Client: The target is an immunoglobulin domain-containing protein from Cyprinus carpio carpio.

Target sequence: MKCLNILKIMQLQLHLLIWCRAAETLTDHLTDLGQNVTINCDLDVKEVIWLLLKLLDPPVMILLSSTTSANFYFNKTFKQKYSVQSKHRLFINNVTLDDLGLYYCLTTDFPPKYSDCTRLHITELTEKSKNQHNGRLLSSYLLS

Starting minibinder: EETEEERRRERRIRRIARRIRAALEVERSLVRFARSNGGSEEEIEELMIRLPKFVSLVFAFEDD

In silico complex, binder last:
């Protein structure tokens, strides 16, 4: 039990170090349900992986985008929701609540570089979330 | 030969994905730890917004 707690404290310290380096990189992308959305990848490289972190569900690895080879979808069903445009931009078809969350693209080199984070959210939930912000976020975690 | 090259590429991609998934599991453990140690809702939300930045450290640890 002590060894597990110490490991988790070290993990938190590592996270804080990363946090300090990237504190100013969040972009909010406001949309409405049913809209099509394009999210930019600010990485000028041959190959990136698109990642979605959801508040209510496990994280999603979407696809690998390549300028020199075929794109790779980590799940075949993602082809119906996602596609790639020029400069690795992620196209999201017919936004639903399941599509909301934090989007990144990452390089596949070691160590990886990552793009600015884009938070995809909707205006109505954002305004209600501000009034219930603390409670609603924690409630979402408890429901998972 | 092209089929084998495609298989090698897919194996590489899935290896990278496995490392990223491991980093995400560490990040989720940090959220659970922060909550159980009395983290405020605001602190937990900010931690969640910044979680993916942790991925590069997991790559560094695995590549020693």

Consultant: None of these binders has been made or assayed, so all structures and binding effects are predictions.

Client: What does R28W do?

Consultant: Binder Arg28, in helix 1, rests against target Pro59. The variant ranks better and becomes the current lead. Tryptophan spreads along the target loop from Leu56 to Pro59, and in a shifted pose binder Arg35 and Ile44 reach target Leu55. The broad ring probably suits this proline-containing surface better than a flexible, charged chain.

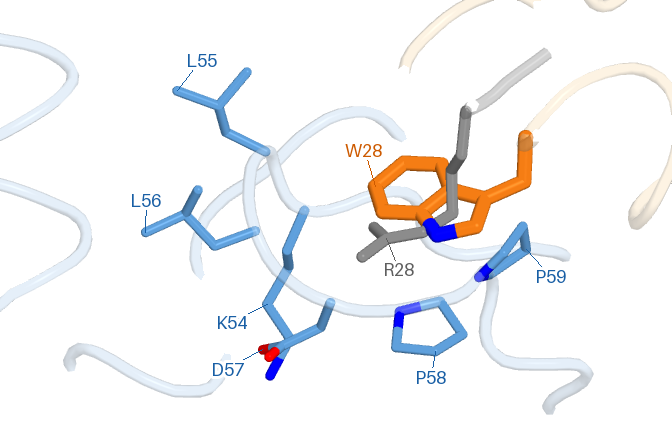
R28W beside target Lys54 to Pro59, with the old side chain gray, the new one orange and target residues blue. Each close-up shows one of several predicted models, with close polar atoms joined by dashes; the text counts only contacts that most of the models share.

Client: How about L24Q/I49D?

Consultant: Binder Leu24 touches target Leu51 and Pro59, while Ile49, in helix 2, meets target Leu26 and Leu102. The pair ranks far worse. No reliable pose emerges; polar groups facing greasy patches are a plausible cause, but neither change can be singled out.

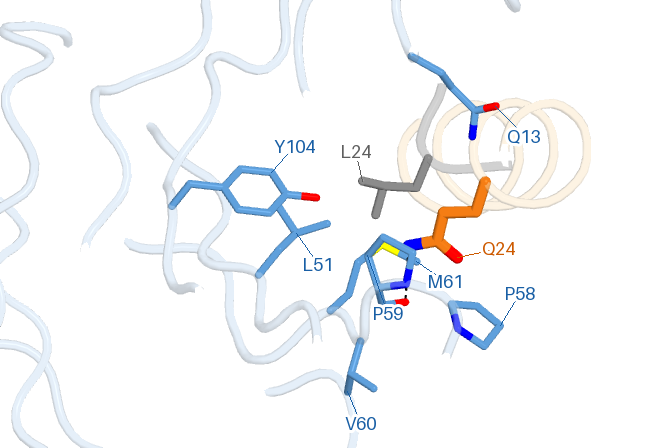
L24Q near target Leu51, Pro59 and Met61.

Client: And S56A?

Consultant: Binder Ser56 lies against target Pro111. The ranking is essentially unchanged, so the current lead stays. Alanine only grazes target Pro111 and Pro112, and the serine hydroxyl appears dispensable.

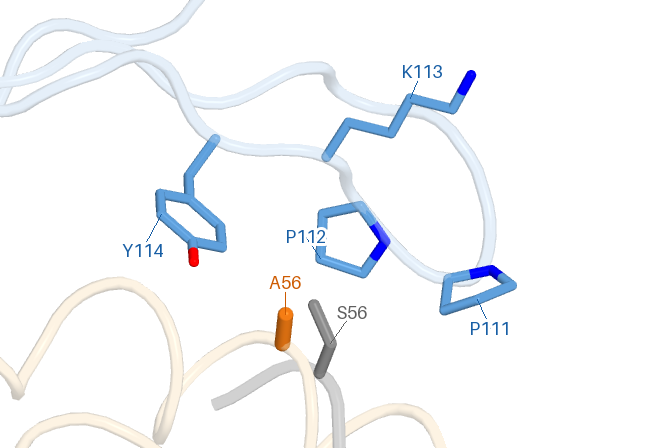
S56A beside target Pro111 to Tyr114.

Client: What happens with A17L/E42M/F59I?

Consultant: Binder Ala17 sits on target Met61 and Phe74, Glu42 has no stable partner, and Phe59 covers target Phe110, Pro111 and Pro112. This variant underperforms in silico. Leucine might crowd the alanine's site, but with three changes and no dependable pose, that is a guess.

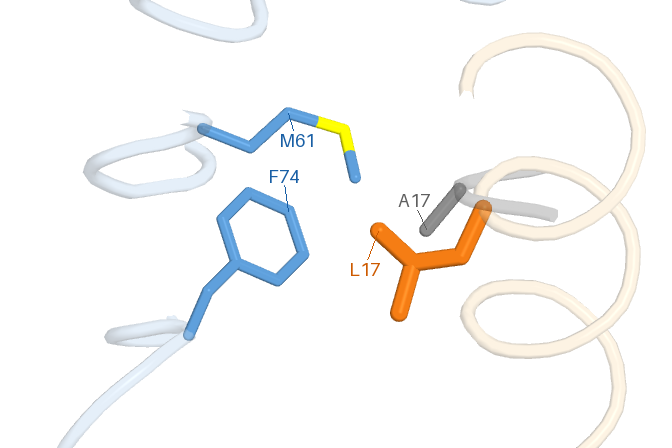
A17L with target Met61 and Phe74.

Client: What about R50E/S56A/F59L?

Consultant: Binder Arg50 touches target Cys20 and forms a salt bridge with target Glu24; binder Ser56 and Phe59 contact the target's Phe110 to Pro112 loop. The combination ranks far better, and all three changes are carried forward.

The pose shifts, putting binder Glu50 on target Trp19, Ala56 on target Pro112 and Tyr114, and Leu59 on target Phe110 and Pro112. Helix 2 may sit better, enough to offset Glu50 lying near the like-charged target Glu24. S56A alone is neutral, which points to the other changes or to their combination.

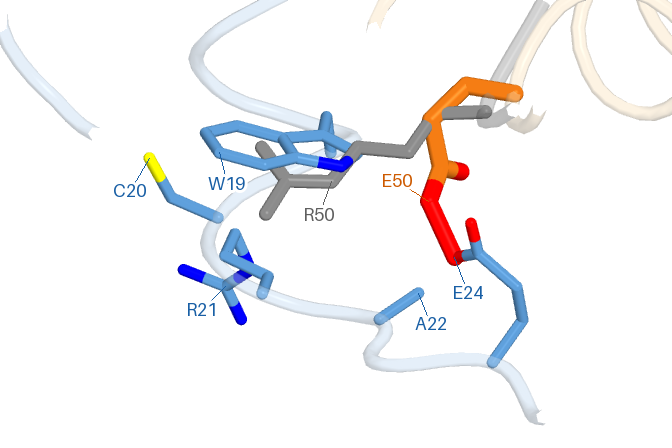
R50E near target Trp19, Cys20 and Glu24.

Client: How does E46T/A56V compare?

Consultant: Binder Glu46 just brushes target Trp19, and Ala56 nestles against target Pro112 and Tyr114. The pair is computed to be unfavorable. Threonine finds no lasting contact. Valine adds target Lys113, but the pose moves and binder Ile16 and Arg19 leave target Phe110. Extra bulk at position 56 may displace the binder.

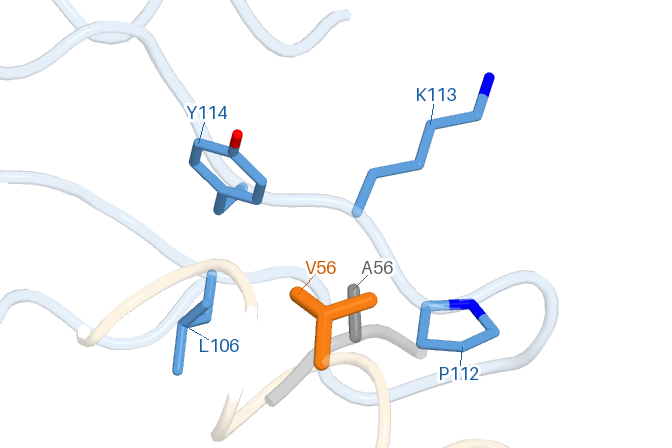
A56V among target Leu106, Pro112, Lys113 and Tyr114.

Client: And E42S/I49H?

Consultant: Binder Glu42 lacks a regular partner, whereas Ile49 contacts target Leu26, Leu102 and Cys117, with a backbone hydrogen bond to target Tyr104. The variant ranks far worse. Histidine keeps both leucines but loses the cysteine and the hydrogen bond as the pose shifts. Its flat, polar ring probably fits poorly, though its effect is not isolated.

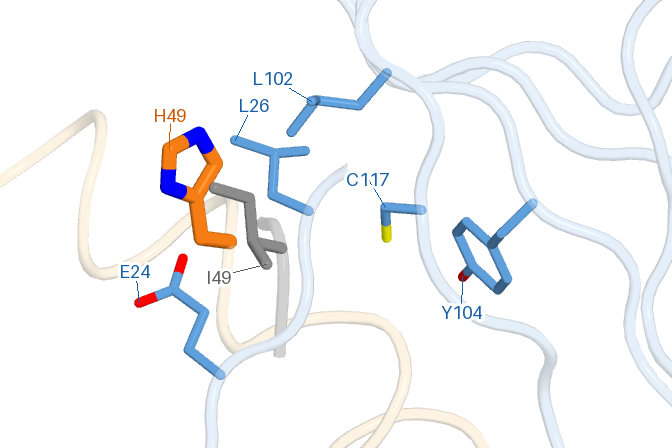
I49H with target Leu26, Leu102, Tyr104 and Cys117.

Client: What does the charge reversal K53E do?

Consultant: Binder Lys53 lies along target Tyr114. Replacing it is computed to be strongly unfavorable. Yet glutamate keeps that contact, hydrogen-bonds to the tyrosine and forms a salt bridge with target Arg21. Elsewhere, packing on target Phe110, Leu51 and Lys8 is lost, which may outweigh those gains; the local contacts do not explain the drop.

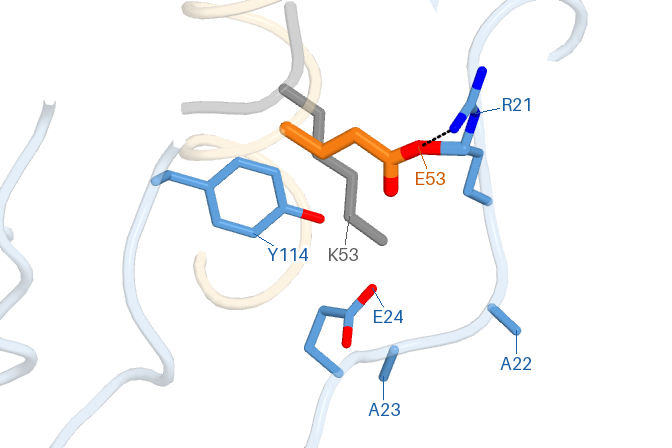
K53E near target Arg21, Glu24 and Tyr114.

Client: What about E43G/A56Q?

Consultant: Binder Glu43 makes no consistent contact, and Ala56 sits against target Pro112 and Tyr114. This pair underperforms badly in silico. Glutamine holds neither partner, and the shifted binder loses Arg35's hydrogen bond to the backbone of target Leu55. Glutamine may be too large, and glycine may also loosen helix 2.

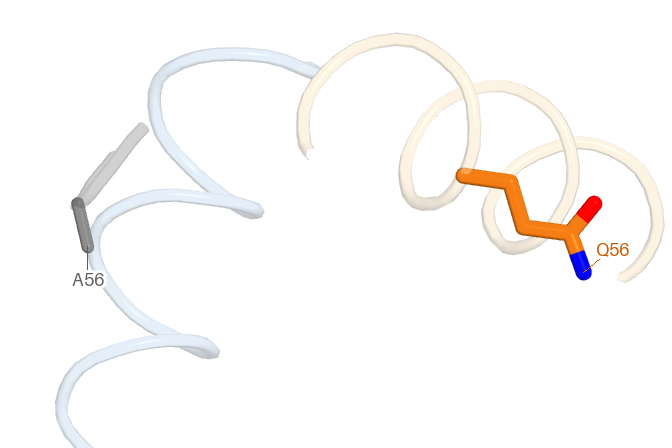
A56Q, with the old binder superimposed on the new pose.

Client: How does E42S/E46L/M48W fare?

Consultant: Binder Glu42 is unpartnered and Glu46 skims target Trp19, while Met48 fits among target Leu53, Lys54, Leu55 and Leu102. The variant ranks far worse. Binder Leu46 settles onto target Trp19, but Trp48 trades target Lys54 and Leu102 for Pro59. A rigid ring may not fit where flexible methionine does, although the other changes could contribute.

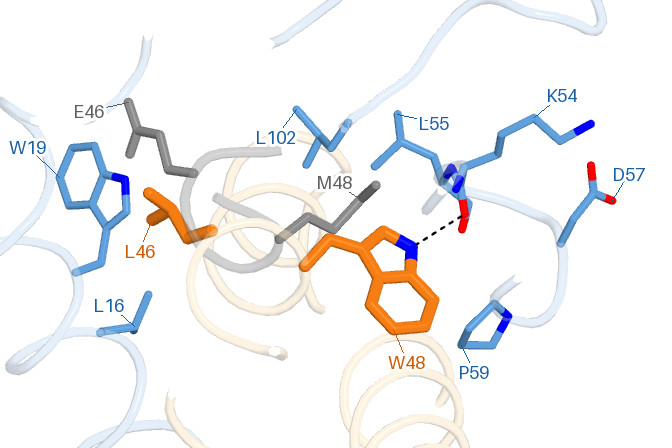
M48W and E46L near target Trp19, Leu55, Pro59 and Leu102.

Client: And A17G/L30G?

Consultant: Binder Ala17 touches target Phe74, and Leu30 meets target Leu12 and His15. Together the changes rank worse. Binder Gly17 only grazes target Met61 and Phe74, and Gly30 has no firm contact. The glycines likely remove useful packing and make helix 1 less stable.

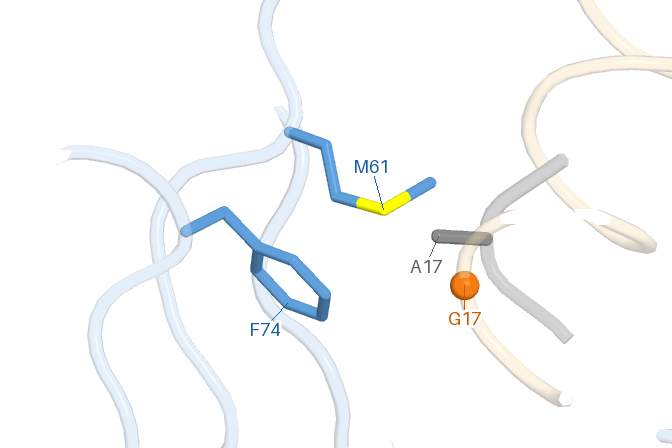
A17G beside target Met61 and Phe74.

Client: What comes of E27D/I44L?

Consultant: Binder Glu27 hydrogen-bonds to target His15, and Ile44 leans on target Leu55. The pair is computed to be highly unfavorable. Leucine keeps its partner, but aspartate loses the histidine and the pose shifts. The shorter acid may lack the reach, or leucine's different branching may move the helix.

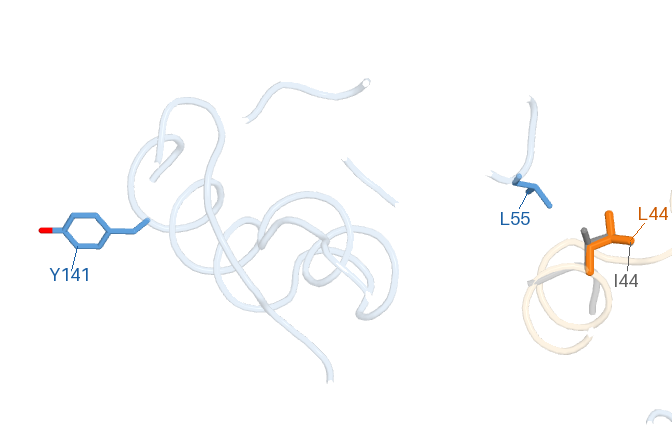
I44L with target Leu55 and Tyr141.

Client: And L51I alone?

Consultant: Binder Leu51 contacts target Leu53. The swap underperforms in silico. Isoleucine retains that contact, but packing on target Phe110 and Lys8 disappears elsewhere. Branching next to the backbone may suit this helical position less well.

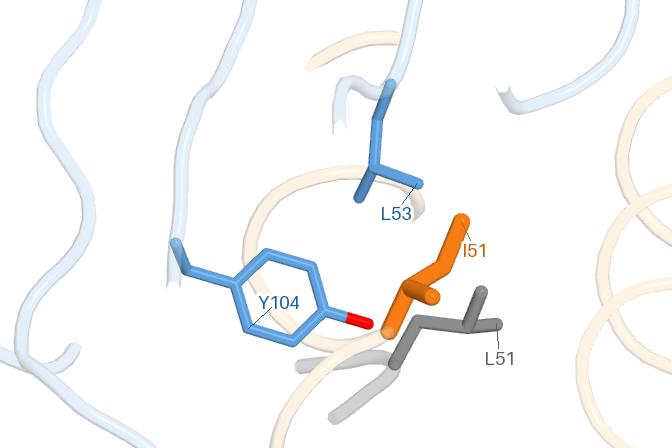
L51I near target Leu53 and Tyr104.

Client: What about N37Q/E46A?

Consultant: Binder Asn37 has no persistent contact, and Glu46 only just reaches target Trp19. The variant ranks better and takes over as the current lead. Neither new side chain engages the target steadily, but binder Ala34 now meets target Leu12, and Glu43 hydrogen-bonds to the backbone of target Leu137. The benefit looks indirect, perhaps because both replacements favor helices.

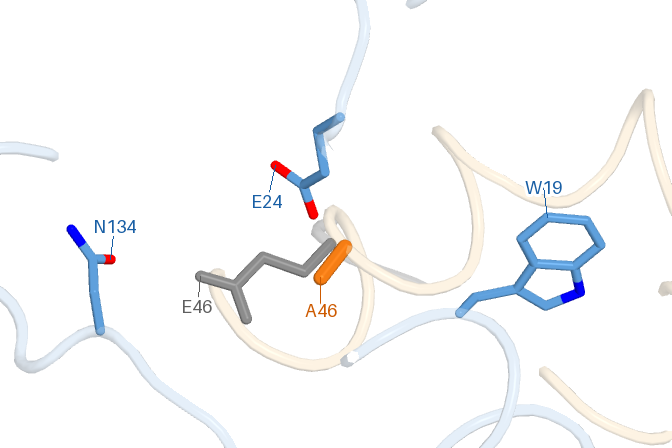
E46A near target Trp19, Glu24 and Asn134.

Client: How does R21Q/E42R/I49L do?

Consultant: Binder Arg21 rests on target Met61, and Ile49 on target Leu26 and Leu102. Binder Glu42 now touches target His133 and hydrogen-bonds to the backbone of target Asn134. The variant ranks worse. In a shifted pose, glutamine hardly reaches the methionine and arginine loses both of Glu42's partners, while leucine keeps its neighbors and adds target Cys117. The losses may matter more than the hydrophobic swap.

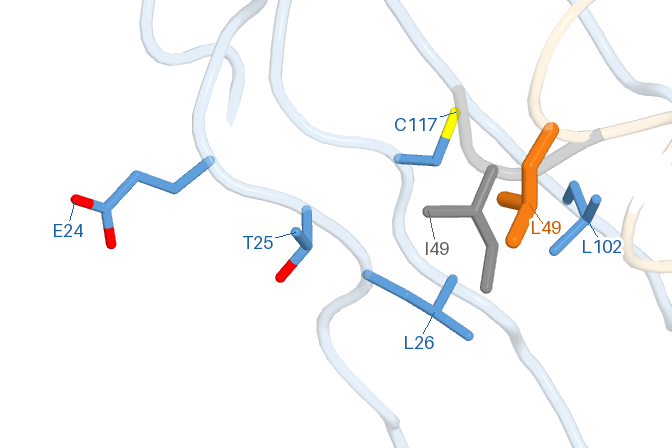
I49L among target Leu26, Leu102 and Cys117.

Client: And E27A/E42R/K53E?

Consultant: Binder Glu27 bonds to target His15, Glu42 engages target His133 and Asn134, and Lys53 lies on target Tyr114. The set is computed to be unfavorable. Binder Ala27 and Arg42 lose those partners, while Glu53 again bonds to target Arg21 and Tyr114. The pose moves, and any of the changes could contribute.

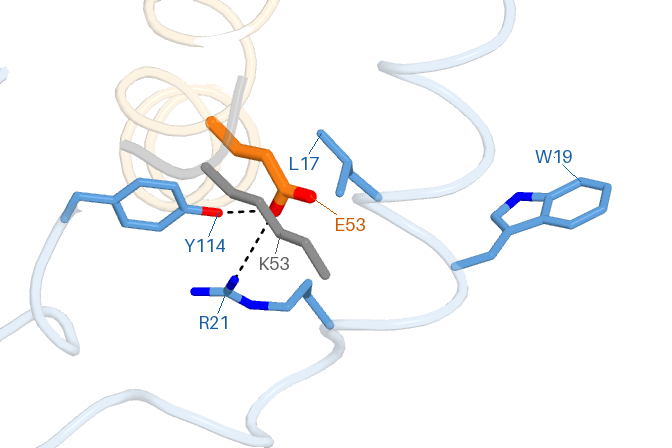
K53E with target Leu17, Trp19, Arg21 and Tyr114.

Client: What does K53E do by itself on the current lead?

Consultant: Binder Lys53 still rests on target Tyr114. The single change ranks far worse. The same salt bridge and hydrogen bond form, but the pose shifts and binder Glu27 and Leu30 leave target His15. Attractive local bonds seem to come at the expense of the wider fit.

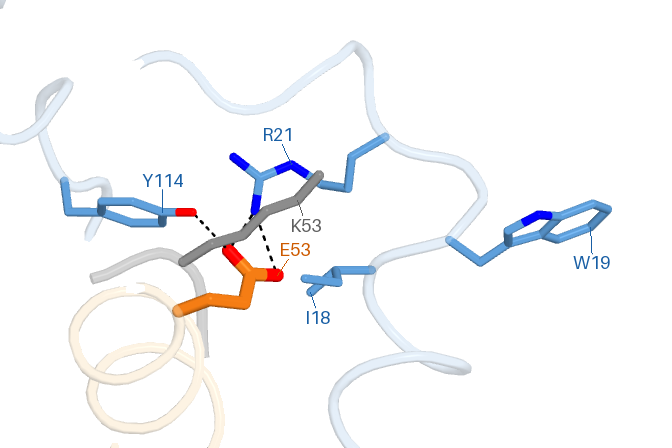
K53E with target Ile18, Trp19, Arg21 and Tyr114.

Client: Which design is best overall?

Consultant: The one carrying R28W/N37Q/E46A/R50E/S56A/F59L. It ranks far better than the start, with a confidently predicted interface.

Its sequence: EETEEERRRERRIRRIARRIRAALEVEWSLVRFARSQGGSEEEIEALMIELPKFVALVLAFEDD

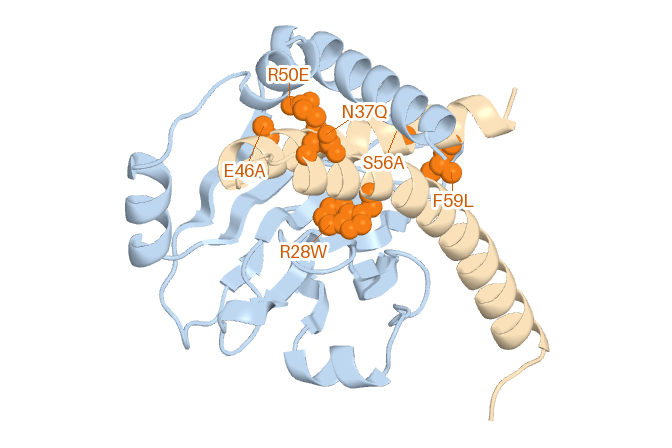
The final complex, with the target pale blue, the binder pale orange and changed side chains as orange spheres.

Client: So what does this target want from a binder?

Consultant: The predictions favor a broad, closely fitted hydrophobic face. On binder helix 1, Ile13, Ala17, Ile20 and Leu24 cover a patch including target Leu51, Met61, Phe72 and Phe74, and Glu27 reaches target His15. Tryptophan at 28, against target Pro59, is the one gain traced to a single change.

On helix 2, they favor methionine at 48 and an aliphatic residue at 49 among the target's leucines, leucine at 51, lysine over glutamate at 53, and a small residue at 56. Binder Glu50 with Leu59, and Gln37 with Ala46, are supported only as parts of combinations.

They disfavor K53E and L51I individually. From combined changes, and so less certainly, they also disfavor polar residues at 24 and 49, bulk at 48 and 56, shorter side chains at 27, and glycine within the helices.